# An antibody Fv against a cupin type-2 domain-containing protein

The target was a bacterial cupin type-2 domain-containing protein.

Target sequence: MIKHLGELRKDTIFGFRGGKGEMQMTHFLEVEKDEFNGKGRLFAKNVLKPGTSIGLHEHVGDSETYVILSGEGLVNDNGNQKLVKPGDVIITRNGEKHSIENTGTFDLEILALILFD

Starting Fv, with heavy (HC) and light (LC) chains each numbered sequentially: VH: EVQLVQSGAEVKKPGSSVKVSCKASGGIFRIYDFSWVRQAPGQGLEWMGVIYLRSGTTNYAQKFQGRVTITADESTSTAYMELSSLRSEDTAVYYCARGSYSVTAEEALAYWGQGTLVTVSS VL: NFMLTQPHSVSESPGKTVTISCTRSSGSFYGNEVQWYQQRPGSAPTTVIYDNYQRPSGVPDRFSGSIDSSSNSASLTISGLKTEDEADYYCQSYDDSLRLYVFGGGTKLTVL

Modelled complex:
């Protein structure tokens, strides 16, 4: 199966996880269409405008990986605040918490993947 | 697409039990959670309990603890709710509802069955 | 666990704005999501707001959600009221520690 860009589900999400501003989520796979074969629940590109954030949240029974595609951000990685840049990979495991904010002047683009344990 | 289709209406006598079914289609059944919610005539929604199929555990509202049993059969993609020791105040529409693992609706009961009327009368 | 309290009924004229409150009895809404369901007579509930502010596809932008942490309340606001908005509205939250779903008592909206 091939999905073309115009067919991908897109959501505009305000205040994601209690964060600031709105972001665009473009879904590569959709859990409600069984596209993860029961092994995950998110594979998407998130675009955060400057000052936008995904709020602090915990993973339970799963893990999340961010891959920074462009822009700059500030990550809270399980209590550790770190600046991130393109090419960086952030991994949050079961029982851990994370957030990310676009502290730069360009859009922050992130690939996000959530896999079940 | 997700659909939850419930069994038909039932009339029961006080002291008996009822078992309502909820057949799910769309999605991989075993990874979801299923809640049961009832609504007495002219009243609000009352959550009864949930089964978490990934872990196989259940959790019940305290009001129904000891009278409600929620089960599932993966081979038929069907969840069940059994309520025992029925009383007239158990007359209600009983809904099944499925949670979502979508990151945009994690704590929502995203999909609802059509409801099953259970009437308890002597 | 906590309770969610809603007004029993609200009414307003077409074209006006109404706000339905949902007050949490103990603890805060901090870290919890609030959902709003619409239920028309004889029908199952459908979601109009999830995760405090978000609208499902197909829900008009005149529906909005908000959180006020100072009063420990959530609100559903419907602007530009239409007669088709006449329904019962329920707030719902989730207790992560006890893994319980909690519903408000519901609010009957009449559009006069």
């Amino acid at each position: 199966m091939i999905k073309h860009l115009g067919e991908l589900r897109k959501d505009t999400i305000f205040g994601f996880r209690g964060g600031k501003g709105e972001m665009q989520m473009t879904h590569f796979l959709e859990v409600e269409k069984d596209e993860f074969n029961g092994k995950g629940r998110l594979f998407a590109k998130n675009v955060l405008k400057p000052g936008t954030s995904i709020g602090l949240h915990e993973h339970v029974g799963d893990s999340e990986t961010y891959v920074i595609l462009s822009g700059e951000g500030l990550v809270n990685d399980n209590g550790n605040q770190k600046l991130v840049k393109p090419g960086d990979v952030i991994i949050t495991r079961n029982g851990e918490k994370h957030s990310i904010e676009n502290t730069g002047t360009f859009d922050l683009e992130i690939l996000a993947l959530i896999l079940f344990d | 697409e997700v659909q939850l289709v419930q069994s038909g209406a039932e009339v029961k006598k006080p002291g008996s039990s009822v078992k309502v079914s909820c057949k799910a289609s769309g999605g991989i059944f075993r990874i979801y959670d299923f809640s049961w919610v009832r609504q007495a005539p002219g009243q609000g929604l009352e959550w009864m309990g949930v089964i978490y199929l990934r872990s196989g555990t259940t959790n019940y509202a305290q009001k129904f603890q000891g009278r409600v049993t929620i089960t599932a059969d993966e081979s038929t993609s069907t969840a069940y709710m059994e309520l025992s020791s029925l009383r007239s105040e158990d007359t209600a529409v009983y809904y099944c509802a499925r949670g979502s693992y979508s990151v945009t609706a994690e704590e929502a009961l995203a999909y609802w069955g059509q409801g099953t009327l259970v009437t308890v009368s002597s | 666990n906590f309770m969610l309290t809603q007004p029993h009924s609200v009414s307003e004229s077409p074209g006006k704005t109404v706000t339905i409150s949902c007050t949490r009895s103990s603890g805060s809404f901090y870290g919890n999501e609030v959902q709003w369901y619409q239920q028309r007579p004889g029908s199952a509930p459908t979601t109009v707001i999830y995760d405090n502010y978000q609208r499902p596809s197909g829900v008009p932008d005149r529906f909005s959600g908000s959180i006020d942490s100072s009063s420990n309340s959530a609100s559903l606001t419907i602007s530009g009221l239409k007669t088709e908005d006449e329904a019962d509205y329920y707030c719902q939250s989730y207790d992560d520690s006890l893994r319980l779903y909690v519903f408000g008592g519901g609010t009957k909206l009449t559009v006069l």

All structures and effects described here were computed, and none was confirmed by experiment.

## The CDR1 loops

In the first trial, the binder carrying LC E33→G was predicted to bind like the starting design, which remained the template (the best design so far). This CDR-L1 glutamate had only grazed target R17, and glycine made no lasting contact, suggesting that the acid contributed little.

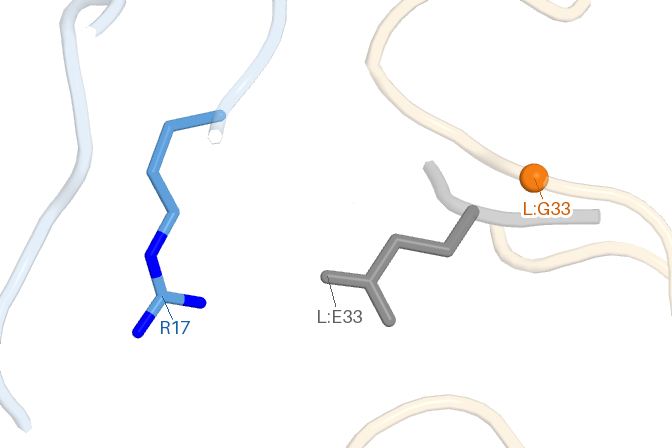
LC E33→G beside target R17, with the old side chain gray, the new residue orange and the target blue. Only one of the repeated predictions is pictured each time, with dashes for its possible hydrogen bonds; only those that persist from model to model count as bonds in the text.

HC Y32→L, in CDR-H1, was likely neutral for binding in the model. Tyrosine had brushed target V31 and E32, whereas leucine found no regular partner. The pose shifted: among other changes, HC Y101 traded target R41 and F116 for E32, and HC R54 lost its hydrogen bond to the target G61 backbone. Gains and losses may have balanced.

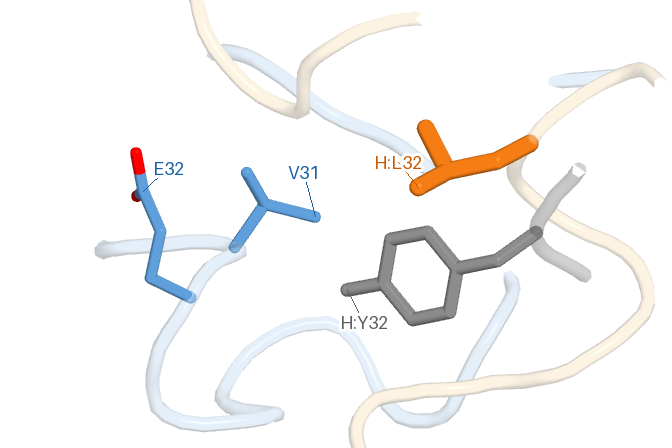
HC Y32→L with target V31 and E32.

## The HC loops facing target E32 and F116

Against the target, the HC S100→R form was predicted to perform worse than the template. The small CDR-H3 serine had lightly touched target E32, so a positive charge might seem a natural match. Arginine may have been too large, but the variant could not be placed reliably enough to tell.

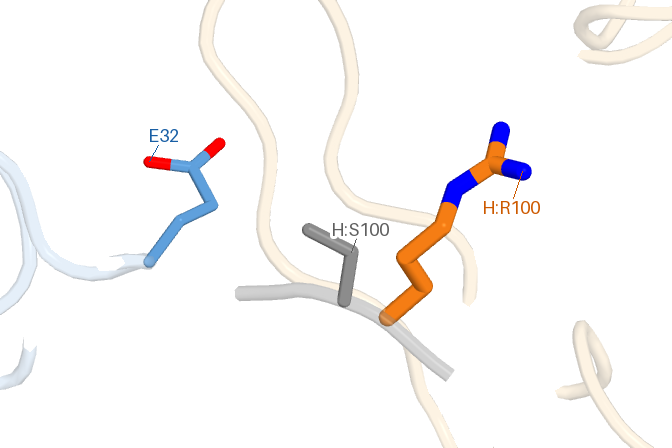
HC S100→R with target E32.

For the HC R54→Y variant, computed affinity declined. The CDR-H2 arginine had hydrogen-bonded to the target G61 backbone and rested against F116, a double role suited to a long, flexible side chain with a polar tip. Tyrosine's contacts were unclear because the modelled complex was uncertain.

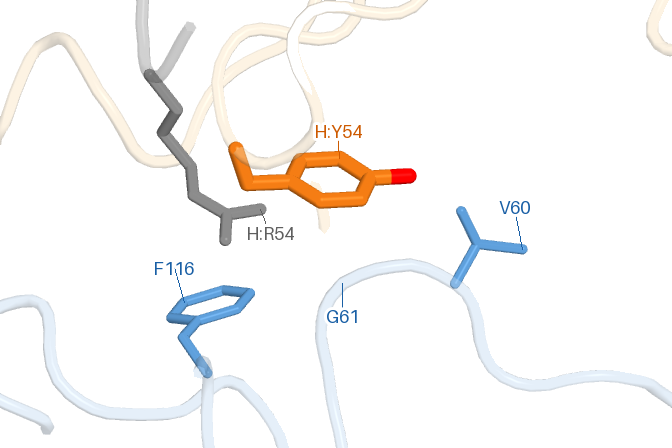
HC R54→Y with target V60, G61 and F116.

Carrying HC R54→T, the binder was expected to bind worse than the template. Again, no dependable pose emerged. Since both a large ring and a short polar side chain fell behind, arginine's combination of reach, charge and hydrogen bonding probably mattered.

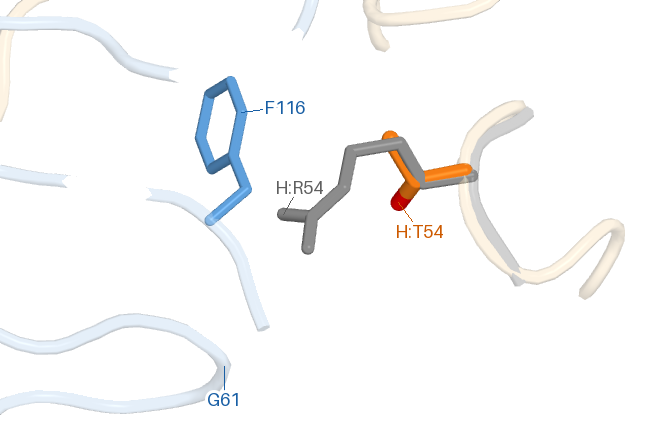
HC R54→T, laid onto the template's pose, with target G61 and F116.

HC I31→A was predicted to be neutral for binding. The CDR-H1 isoleucine had lain against target G38 and F116, and alanine offers much less nonpolar surface. The variant's placement was uncertain, so contacts could not explain the tolerance.

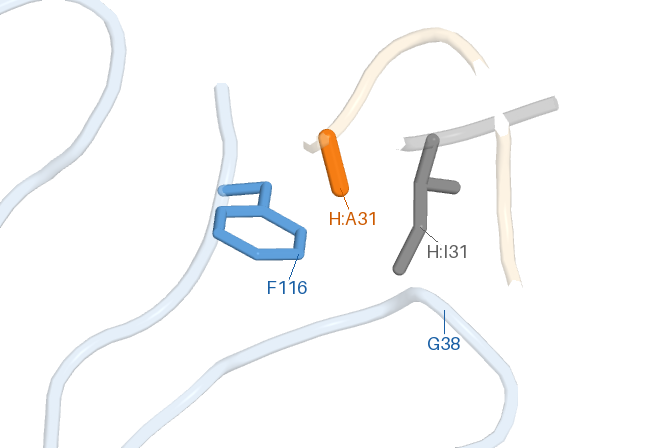
HC I31→A with target G38 and F116.

The HC S100→H form performed worse than the template in the prediction. Like arginine, histidine replaced serine's slight contact with target E32 and gave no trustworthy pose. Together, the two trials suggested limited room at this position.

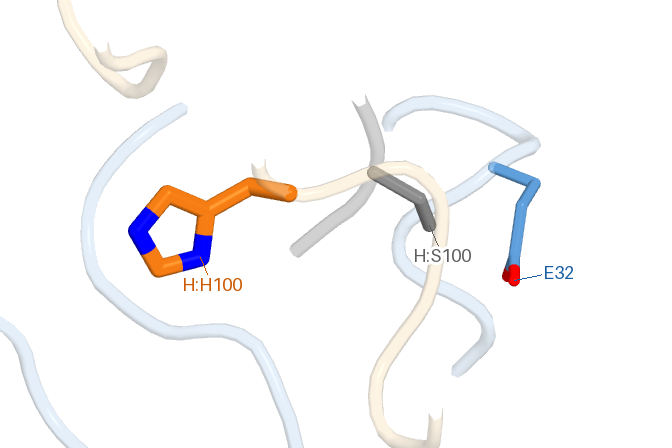
HC S100→H with target E32.

For the HC Y32→K variant, predicted affinity held steady. Lysine gave up tyrosine's glancing contacts with target V31 and E32, and the binder shifted. HC R54 gained a hydrogen bond to the target D117 backbone and LC Y30 reached target G55 and L56, without net benefit. The starting design was still the template.

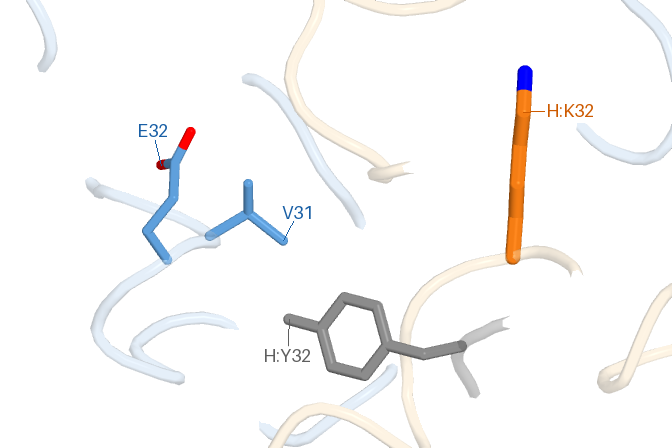
HC Y32→K with target V31 and E32.

## The middle of CDR-H3

Carrying HC S102→D, the binder was predicted to bind far better than the template. Serine had merely skimmed target R9, V31 and E32, while aspartate formed a salt bridge with R9. Pairing that positive charge apparently outweighed the loss of packing between HC T104 and target I13. The mutation was carried forward.

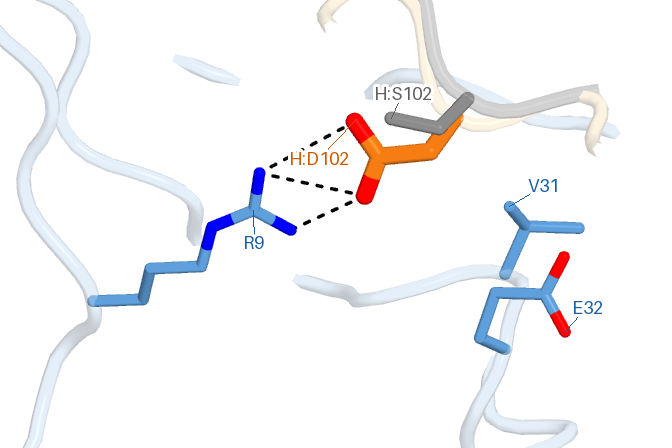
HC S102→D with target R9, V31 and E32.

Relative to this new template, HC Y101→L was modelled as beneficial for binding, and it too was kept. Leucine sat against target V31, R41 and F116, just as tyrosine had. The unchanged partners did not explain the gain, although a smaller, branched side chain may have fitted their nonpolar surfaces more comfortably.

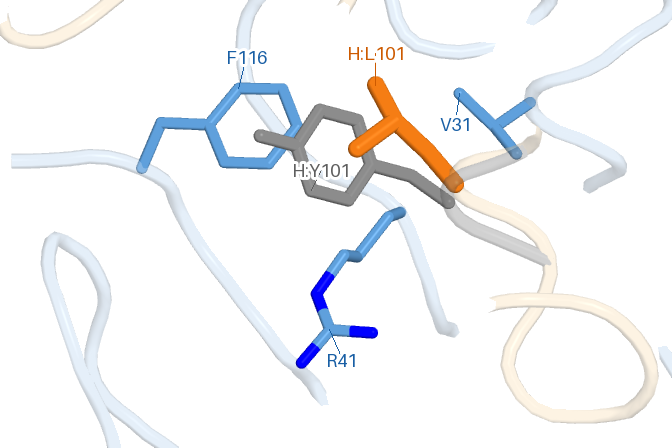
HC Y101→L with target V31, R41 and F116.

The HC D102→E form was predicted to perform on a par with the template. The longer acid kept the salt bridge to target R9 and leaned on V31 and E32, but it also approached the negative charge of target E30, and HC T104 lost its hydrogen bond to R9. The charge pairing seemed to matter more than side-chain length, and aspartate stayed.

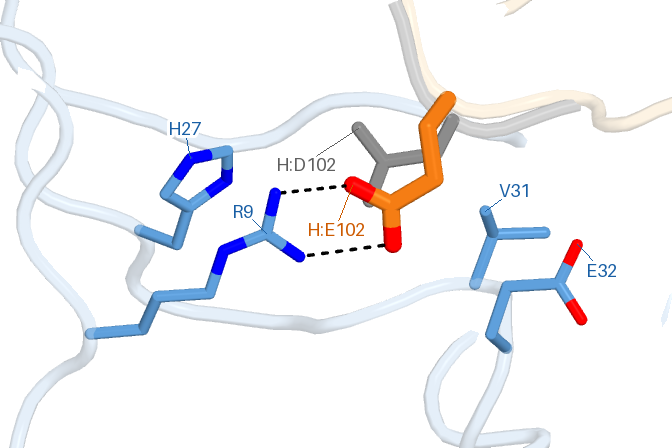
HC D102→E with target R9, H27, V31 and E32.

## The HC loops around target V31, R41 and V60

For HC Y32→K, now tried on the template containing HC Y101→L/S102→D, computed affinity declined sharply. Here tyrosine had packed against target E32. Lysine instead lay near the positive target R41, and HC I31 lost its contacts with target G38 and F116, although HC R54 and V103 gained others. Repulsion was a plausible cause, since this close approach had not appeared in the earlier, neutral lysine trial. A mutation's effect can depend on the rest of the design.

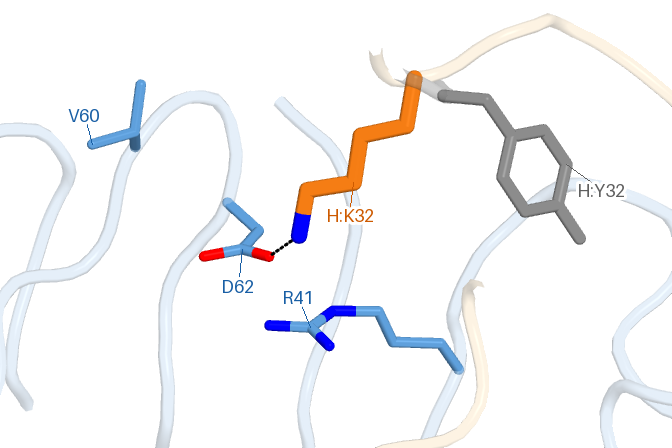
HC Y32→K with target R41, V60 and D62, the template laid onto the variant's pose.

Carrying HC S55→L, the binder was expected to bind better than the template. The CDR-H2 serine had made no consistent contact, whereas leucine reached target V60. Covering this nonpolar side chain probably extended the interface beside HC R54, and the mutation joined the template.

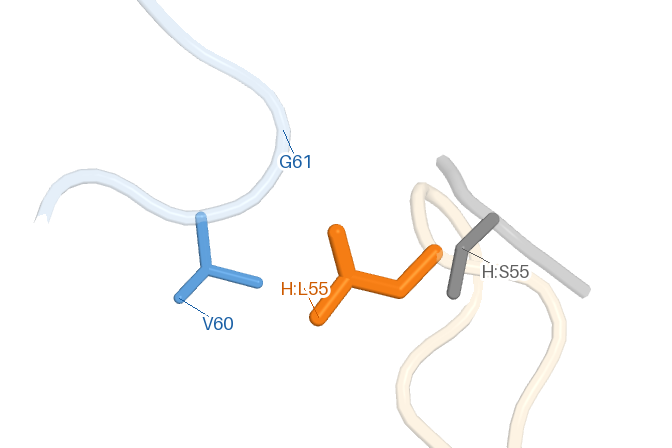
HC S55→L with target V60 and G61.

HC D102→P was predicted to be strongly detrimental to binding. The salt bridge to target R9 disappeared, and proline settled against target V31, R41 and F116 in an altered pose. Its CDR-H3 neighbours found new packing, but target E32 lost its contacts with HC Y32, R98 and S100. Proline lacks a charge and restricts the backbone, so it may have distorted the loop as well as removing an anchor.

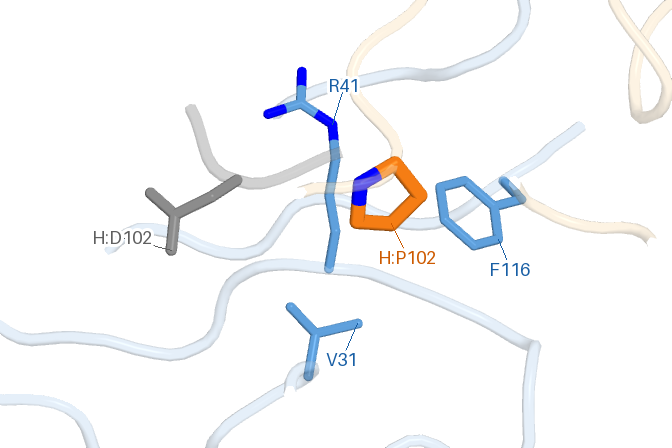
HC D102→P with target V31, R41 and F116, the template laid onto the variant's pose.

The HC Y32→H form performed on a par with the template in the model. Tyrosine had hydrogen-bonded to the target V31 backbone and rested on E32, while histidine only grazed E32. A new hydrogen bond from HC Y111 to target E32 may have compensated. Tyrosine was retained.

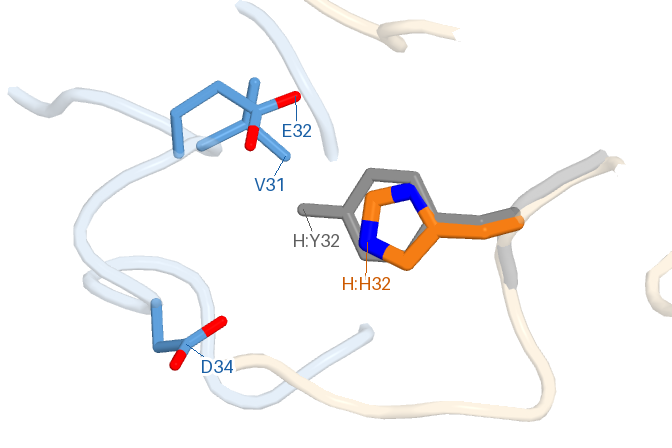
HC Y32→H with target V31, E32 and D34.

## The whole interface

The best design carried HC S55→L/Y101→L/S102→D. It was predicted to bind far better than the starting Fv, with a confidently modelled interface.

Final sequence: VH: EVQLVQSGAEVKKPGSSVKVSCKASGGIFRIYDFSWVRQAPGQGLEWMGVIYLRLGTTNYAQKFQGRVTITADESTSTAYMELSSLRSEDTAVYYCARGSLDVTAEEALAYWGQGTLVTVSS VL: NFMLTQPHSVSESPGKTVTISCTRSSGSFYGNEVQWYQQRPGSAPTTVIYDNYQRPSGVPDRFSGSIDSSSNSASLTISGLKTEDEADYYCQSYDDSLRLYVFGGGTKLTVL

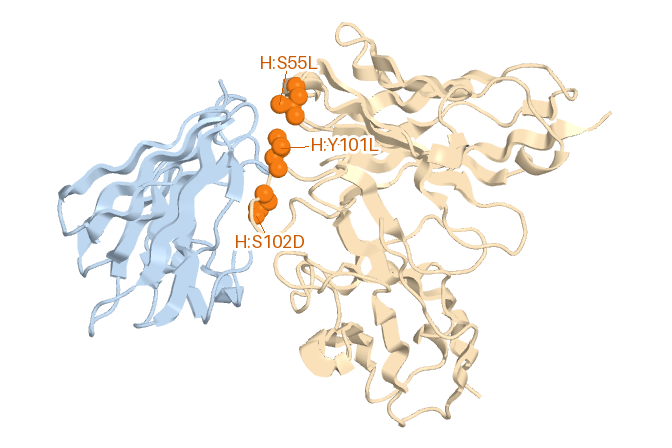
The final complex, with the target pale blue, the binder pale orange and the side chains of HC S55→L/Y101→L/S102→D as orange spheres.

CDR-H3 carried much of this interface. HC D102 formed a salt bridge with target R9, HC R98 with target E32, and HC E106 with target R17 and R41. Among these charges, HC L101 covered target V31, R41 and F116, while HC V103 nestled against target F16, M25 and L42. In CDR-H2, HC R54 engaged target G61, D62 and F116 despite lying near R41. The light chain contributed through LC Y30 and Q54, at target G18 and T12 respectively. Several of these positions were never varied, so their importance was inferred from structure alone.

The predictions favored an acid at HC 102 to meet target R9, leucine at HC 101 and HC 55 to cover nonpolar surface, arginine at HC 54, and a small serine at HC 100 to hydrogen-bond with target E32. They disfavored bulky residues at HC 100, tyrosine or threonine at HC 54, proline at HC 102, and lysine at HC 32 once HC L101 and D102 were in place.